Scientist: Which surface of the target does the binder cover, and what are the starting sequences?

Colleague: The binder, a nanobody, covers two helical stretches, a neighboring loop and the C-terminal tail of a YbjN domain-containing protein from Catalimonadaceae. All structures and binding effects here are computed predictions, not experimental findings.

The target is: MDLLQFLQNLAEELEGSFSEYDEHTSVIVVPMKDGRFQSVQGKIHSLDDQDTKMITFTSKVCPYYHQMDLVDFMTENKKMIFSKFTVDNTFIKTEASVFLEFVSDHNKNFLKDMIHEVAEMADKWEHKLTGLDVF

The starting nanobody, numbered sequentially along its chain, is: QVQLVESGGGLVQAGGSLRLSCAASGSISSFNRIGWYRQAPGKQRELVAAIILGVITNYADSVKGRFTLSRDNAKNTVYLQMNSLKPEDTAVYYCNVLKNGEYWGQGTQVTVSS

This is the structural model for those sequences.
């Protein structure tokens, strides 16, 4: 099966949309609550000089500032099933990785749940950090 | 667990000023959010002003230019300077913290008479 066609079909089943940016990078936009949307980037990479390829799904949460307390995100990681909050020099993100060979119809329901969690947890915390929830 | 002690509320005439204080247990420089919400009778509790991620200060549109949020990290205290007060600012004001969970103070009443 063509990988790009599979990811496009998966995006449609999530009621979202799919875009390809280059040969290794795709984006799935997933609908969230309150009319919001969250982008999930899928990026393909190889393990060194091996034939083994992986795809990593990420979604941005917020910019990283070195004075932040990351404990809230690490505590949330205990509750997440398929993905975790991660940090690089630029952003806090939600992230999940699988071997590219795992991306198939056999594992479609797992992949949908994984991509949905990547999107949902990033959206939840992005919105929560604004302080704009009403109570 | 974070403990919050609010002070500075009261009765003031329209156009007047008040300064609210919230002292927190623990280092406020590491809190993901610390600030003030308010709730008027019959209304939902709403953001007034907060320091987010230690670097970004977010204000409600209704208070921009009149209220100033500041902090003293050595005293683990945030202050809300409220100037040009209006009767619409009458509410219970609550200190709020996001630090491994969400915490609220007991609230302090601000009443602005016309």
């Amino acid at each position: 099966m063509d990988l790009l066609q599979f990811l496009q079909n998966l995006a449609e089943e999530l009621e979202g949309s799919f875009s390809e940016y280059d040969e290794h990078t795709s984006v799935i936009v997933v609908p969230m609550k309150d009319g919001r949307f969250q982008s999930v980037q899928g990026k393909i990479h190889s393990l060194d000089d091996q034939d083994t390829k992986m795809i990593t799904f990420t979604s941005k949460v917020c910019p990283y500032y070195h004075q932040m307390d990351l404990v809230d995100f690490m505590t949330e990681n205990k509750k997440m099933i398929f993905s975790k909050f991660t940090v690089d020099n630029t952003f806090i993100k939600t992230e999940a990785s699988v071997f590219l060979e795992f991306v198939s119809d056999h594992n479609k329901n797992f992949l949908k749940d994984m991509i949905h969690e990547v999107a949902e947890m990033a959206d939840k915390w992005e919105h929560k950090l604004t302080g704009l929830d009403v109570f | 667990q974070v403990q919050l002690v609010e002070s500075g509320g009261g009765l003031v005439q329209a156009g007047g000023s008040l300064r609210l204080s919230c002292a927190a247990s623990g280092s406020i420089s590491s809190f993901n959010r610390i600030g003030w919400y308010r709730q008027a009778p019959g209304k939902q509790r709403e953001l007034v002003a907060a320091i987010i991620l230690g670097v970004i200060t977010n204000y409600a549109d209704s208070v921009k230019g009149r209220f100033t949020l500041s902090r003293d990290n050595a005293k683990n205290t945030v202050y809300l300077q409220m100037n040009s007060l209006k009767p619409e600012d009458t509410a219970v004001y609550y200190c709020n913290v996001l630090k491994n969970g969400e915490y609220w103070g007991q609230g302090t009443q601000v009443t602005v008479s016309s």

Scientist: That is our first template, the design to beat. Is binding enhanced by V55->F/E102->M?

Colleague: No, predicted binding is diminished. In CDR2, V55 rests against target Y65 and Q67, while E102 in CDR3 has no lasting contact. The variant cannot be placed confidently. The ring may crowd the target loop, but either substitution could be responsible.

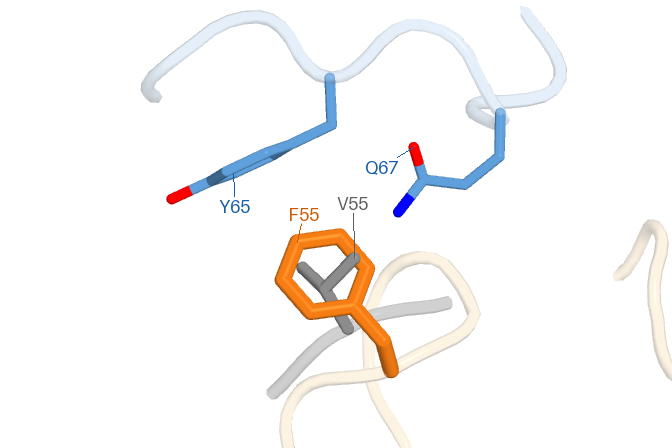
V55->F beside target Y65 and Q67, with the old side chain gray, the new one orange and target residues blue. Only one of the repeated predictions is pictured each time, with dashes for its possible hydrogen bonds; the text counts only contacts that most of the models share.

Scientist: How does S29->T/K99->S look?

Colleague: Promising: predicted binding improves. Position 29 in CDR1 only grazes target Q67, before and after. In CDR3, K99 forms a salt bridge with target D69, whereas serine just brushes D69 and D72. Elsewhere, binder L47 meets target G131, the backbone of binder L53 hydrogen-bonds to target Q67, and binder N100 reaches target V71. Perhaps a shorter side chain lets the loops settle better. Both substitutions enter the template.

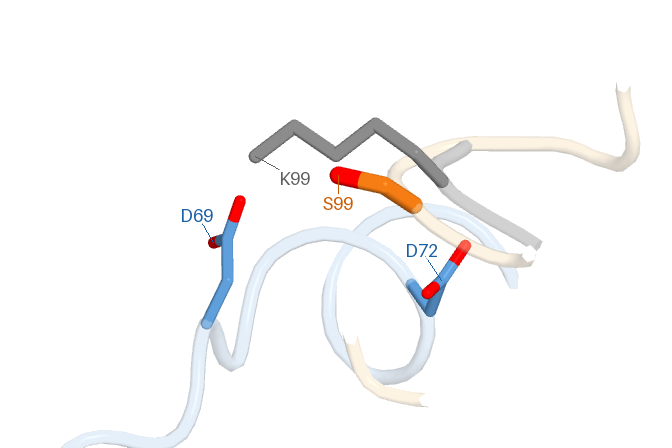
K99->S beside target D69 and D72.

Scientist: Would N32->Q/I52->R help or hurt?

Colleague: Hurt, badly, in the prediction. N32 in CDR1 hydrogen-bonds to target D72 and the D69 backbone, and I52 in CDR2 lies against target L129 and T130. No reliable binding position emerges. Glutamine may overshoot those bonds, and arginine brings charge to a largely nonpolar contact.

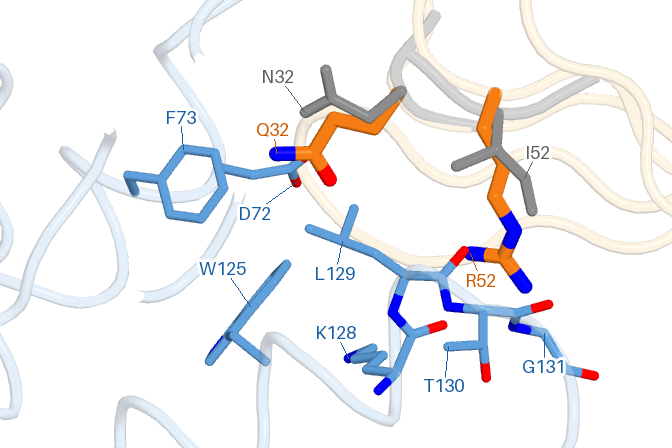
N32->Q/I52->R overlaid on the template's pose, near target D72, F73, L129 and T130.

Scientist: What is the net effect of G101->K?

Colleague: A large predicted loss, with no dependable placement. G101 in CDR3 hydrogen-bonds through its backbone to target D72. Lysine might seem a natural partner for aspartate, but this close approach probably needs glycine's small size or backbone flexibility.

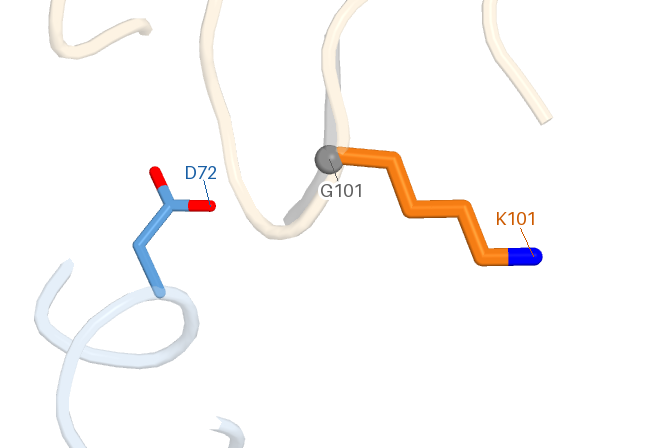
G101->K overlaid on the template's pose, beside target D72.

Scientist: Is binding enhanced by L53->Y/L98->F?

Colleague: No, it is predicted to be greatly diminished. L53 in CDR2 nestles among target C62, Y65, M68 and L129, and L98 in CDR3 lies against target D72 and K128. The modelled complex becomes uncertain, suggesting that at least one site lacks room for a ring.

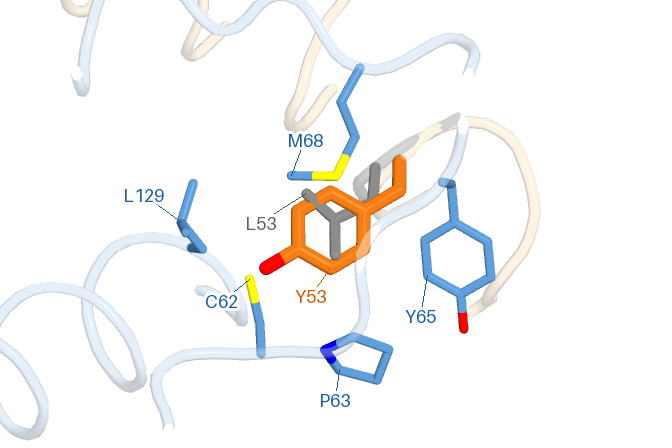
L53->Y among target C62, P63, Y65, M68 and L129.

Scientist: How does L98->Y/N100->W look?

Colleague: Very poor; predicted binding deteriorates sharply. Besides replacing L98, this changes CDR3's N100, which touches target V71 and hydrogen-bonds to T75 and, through its backbone, D72. The design has no trustworthy placement, plausibly because the new rings crowd the helix there.

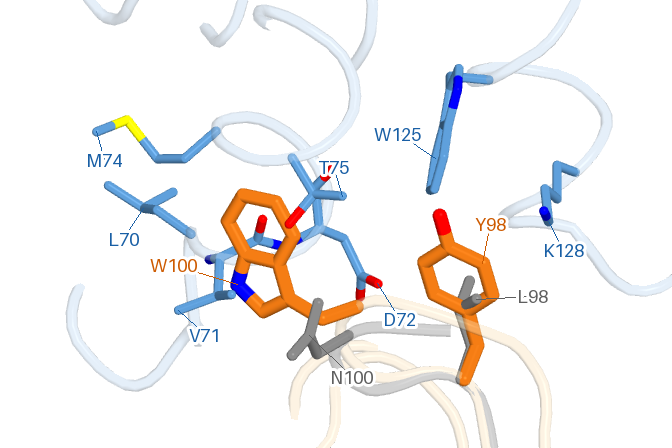
L98->Y/N100->W overlaid on the template's pose, near target V71, D72, T75 and K128.

Scientist: Would L53->F/N100->D help or hurt?

Colleague: It is expected to hurt greatly, and how it would sit is unresolved. Phenylalanine may overfill L53's hydrophobic niche even without tyrosine's hydroxyl, and aspartate puts a negative charge near target D69 and D72. Either could suffice.

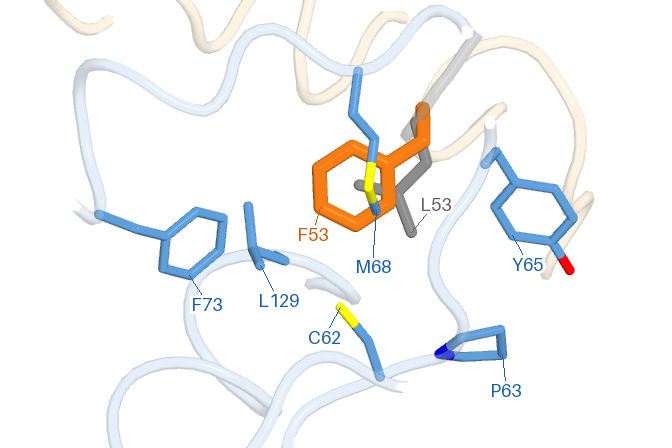
L53->F among target C62, Y65, M68 and L129.

Scientist: What is the net effect of I56->S/N100->G?

Colleague: A predicted net gain. I56 in CDR2 only skims target Y65, and serine has no lasting contact. G100 gives up asparagine's contacts with target V71 and T75, but its backbone hydrogen-bonds to D69 as well as D72. Along the target's tail, binder R33 gains a salt bridge with D133, while some framework contacts form and others disappear. Glycine may let CDR3 fit closer, though its contribution isn't isolated. The template takes both.

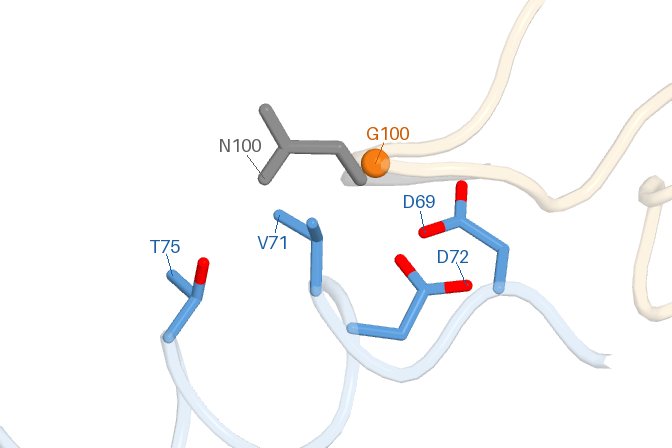
N100->G near target D69, V71, D72 and T75.

Scientist: Is binding enhanced by N32->L?

Colleague: Yes, enhanced in the prediction. Asparagine's hydrogen bonds to target D69 and D72 give way to leucine's contacts with M68, D72, F73 and L129. Burying that mostly hydrophobic patch apparently outweighs the lost bonds, including binder R33's salt bridge and binder L53's bond to target Q67. This substitution comes alone, so it earns the credit and joins the template.

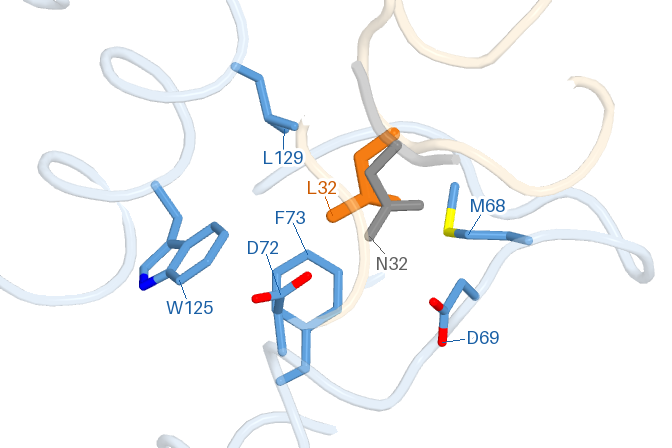
N32->L among target M68, D69, D72, F73 and L129.

Scientist: How does N58->F/L98->I look?

Colleague: Very poor; modelled binding falls steeply, with no convincing arrangement. N58 in CDR2 hydrogen-bonds to the backbone of target T130, which phenylalanine's side chain cannot do. Isoleucine branches nearer the backbone than L98 and may fit differently against target K128.

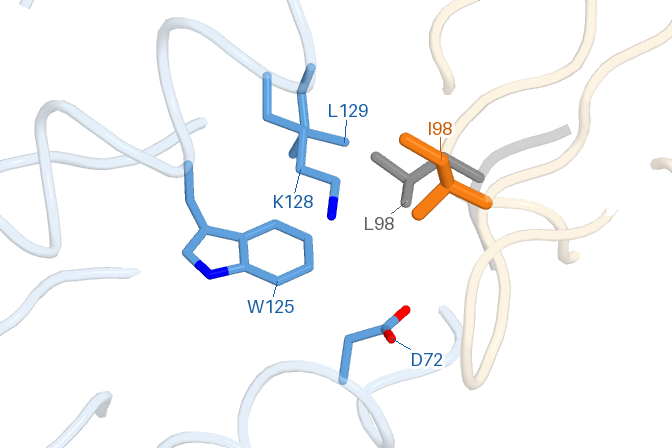
L98->I near target D72, W125, K128 and L129.

Scientist: Would N58->Y/L98->S help or hurt?

Colleague: Hurt, severely, by prediction, and the placement is again doubtful. Tyrosine's distant hydroxyl is unlikely to reproduce asparagine's bond to target T130, and serine removes most of the nonpolar surface facing target K128.

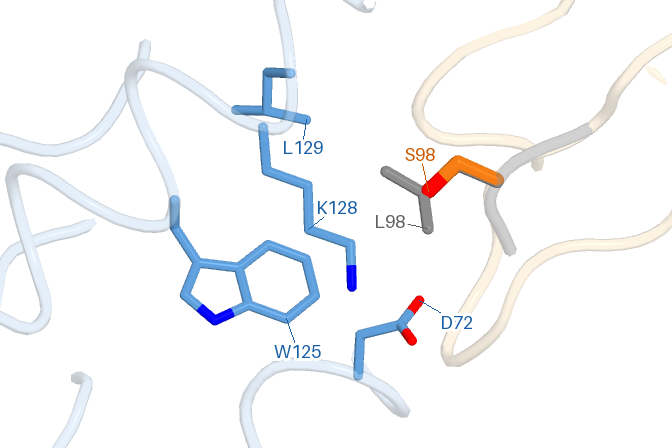
L98->S overlaid on the template's pose, near target D72, W125, K128 and L129.

Scientist: What is the net effect of R33->F/L98->F?

Colleague: A large computed loss. R33 in CDR1 hydrogen-bonds to the backbone of target K128 and lies against G131. Arginine suits the exposed carbonyls at a helix end, whereas phenylalanine offers no donor. The ring at 98 may also interfere, but without a credible complex the cause stays open.

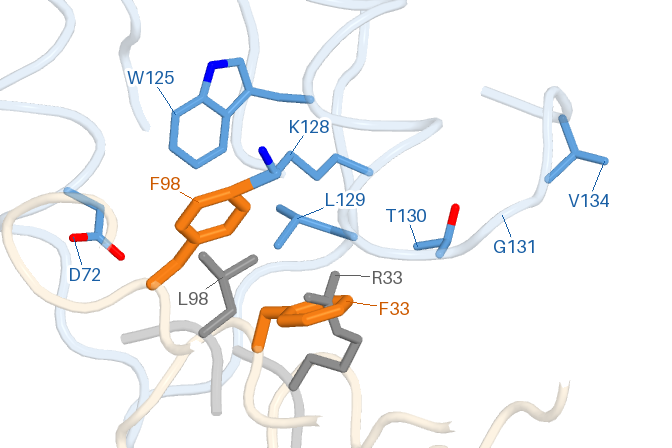
R33->F/L98->F near target W125, K128, L129 and G131.

Scientist: Is binding enhanced by S30->R/T57->I?

Colleague: Yes, the prediction is enhanced binding. S30 in CDR1 has only a backbone-to-backbone hydrogen bond with target D69. Arginine keeps it, adds a salt bridge to D69 and hydrogen-bonds to the Q67 backbone. Framework contacts with target F135 also return. Position 57 in CDR2 has no lasting contact either way, so arginine is the likelier contributor. Both go into the template.

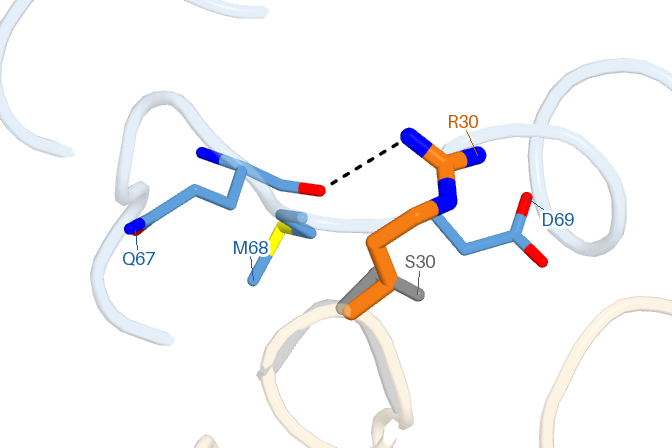
S30->R beside target Q67, M68 and D69.

Scientist: How does R30->S/L32->N look?

Colleague: Poor; predicted binding deteriorates. Restoring these starting residues removes arginine's salt bridge to target D69 and leucine's contacts with M68, F73 and L129. Asparagine's hydrogen bonds return, as does binder R33's bridge to target D133, but they apparently cannot compensate.

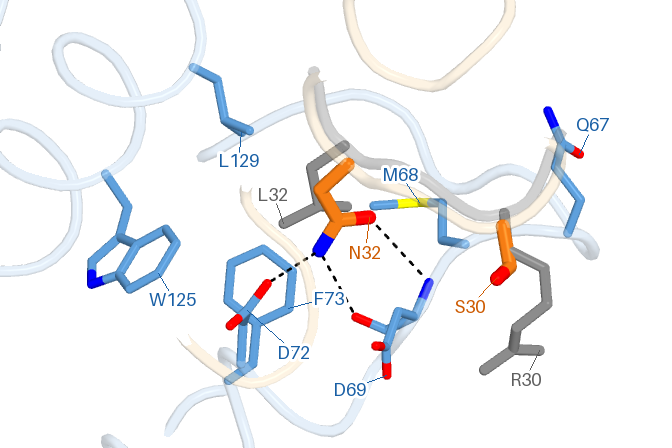
R30->S/L32->N near target Q67, M68, D69, D72, F73 and L129.

Scientist: Would R33->I/L98->V help or hurt?

Colleague: Hurt, heavily, in the model, which cannot position the binder reliably. Isoleucine cannot supply R33's hydrogen bond to target K128, and valine may be too short to replace L98, which now touches target W125 as well as K128.

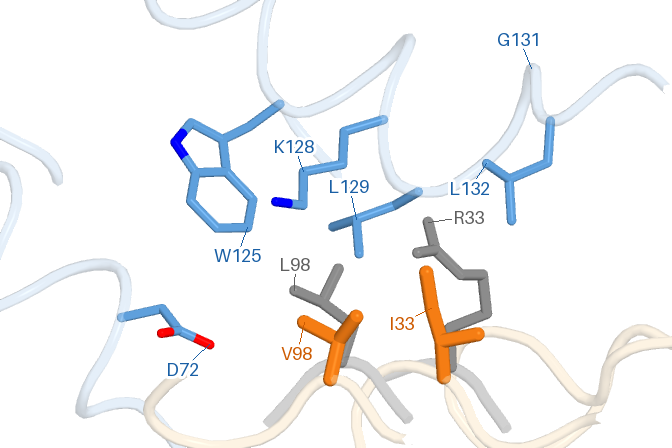
R33->I/L98->V near target W125, K128, L129 and G131.

Scientist: Which design is best overall?

Colleague: The one carrying S29->T/S30->R/N32->L/I56->S/T57->I/K99->S/N100->G. Its predicted binding is far better than the starting design's, and its modelled interface is confident.

Its sequence is: QVQLVESGGGLVQAGGSLRLSCAASGSITRFLRIGWYRQAPGKQRELVAAIILGVSINYADSVKGRFTLSRDNAKNTVYLQMNSLKPEDTAVYYCNVLSGGEYWGQGTQVTVSS

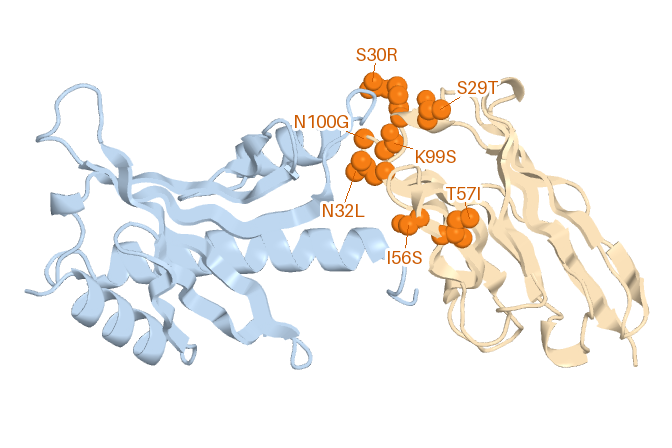
The final complex, with the target pale blue, the binder pale orange and side chains that differ from the start as orange spheres.

Scientist: So what does this target want from a binder?

Colleague: The predictions favor leucine at binder position 32, against target M68, F73 and L129, with aliphatic I52, L53 and L98 nearby. Around the target's acidic D69 and D72, they favor arginine at 30 and small residues at 99 to 101, where glycines bond through the backbone. Binder R33 and N58 supply hydrogen bonds to the target backbone at K128 and T130, while framework Y37, Q44, R45, L47 and W104 hold the tail.

The predictions argue against lysine at 101, against aromatic rings at 53, 55, 98 or 100, and against giving up the donors at 33 and 58. Every replacement of L98 also fares badly. Only the warning at 101 rests on a lone substitution; the rest come from pairs, so the blame for any one position is less certain.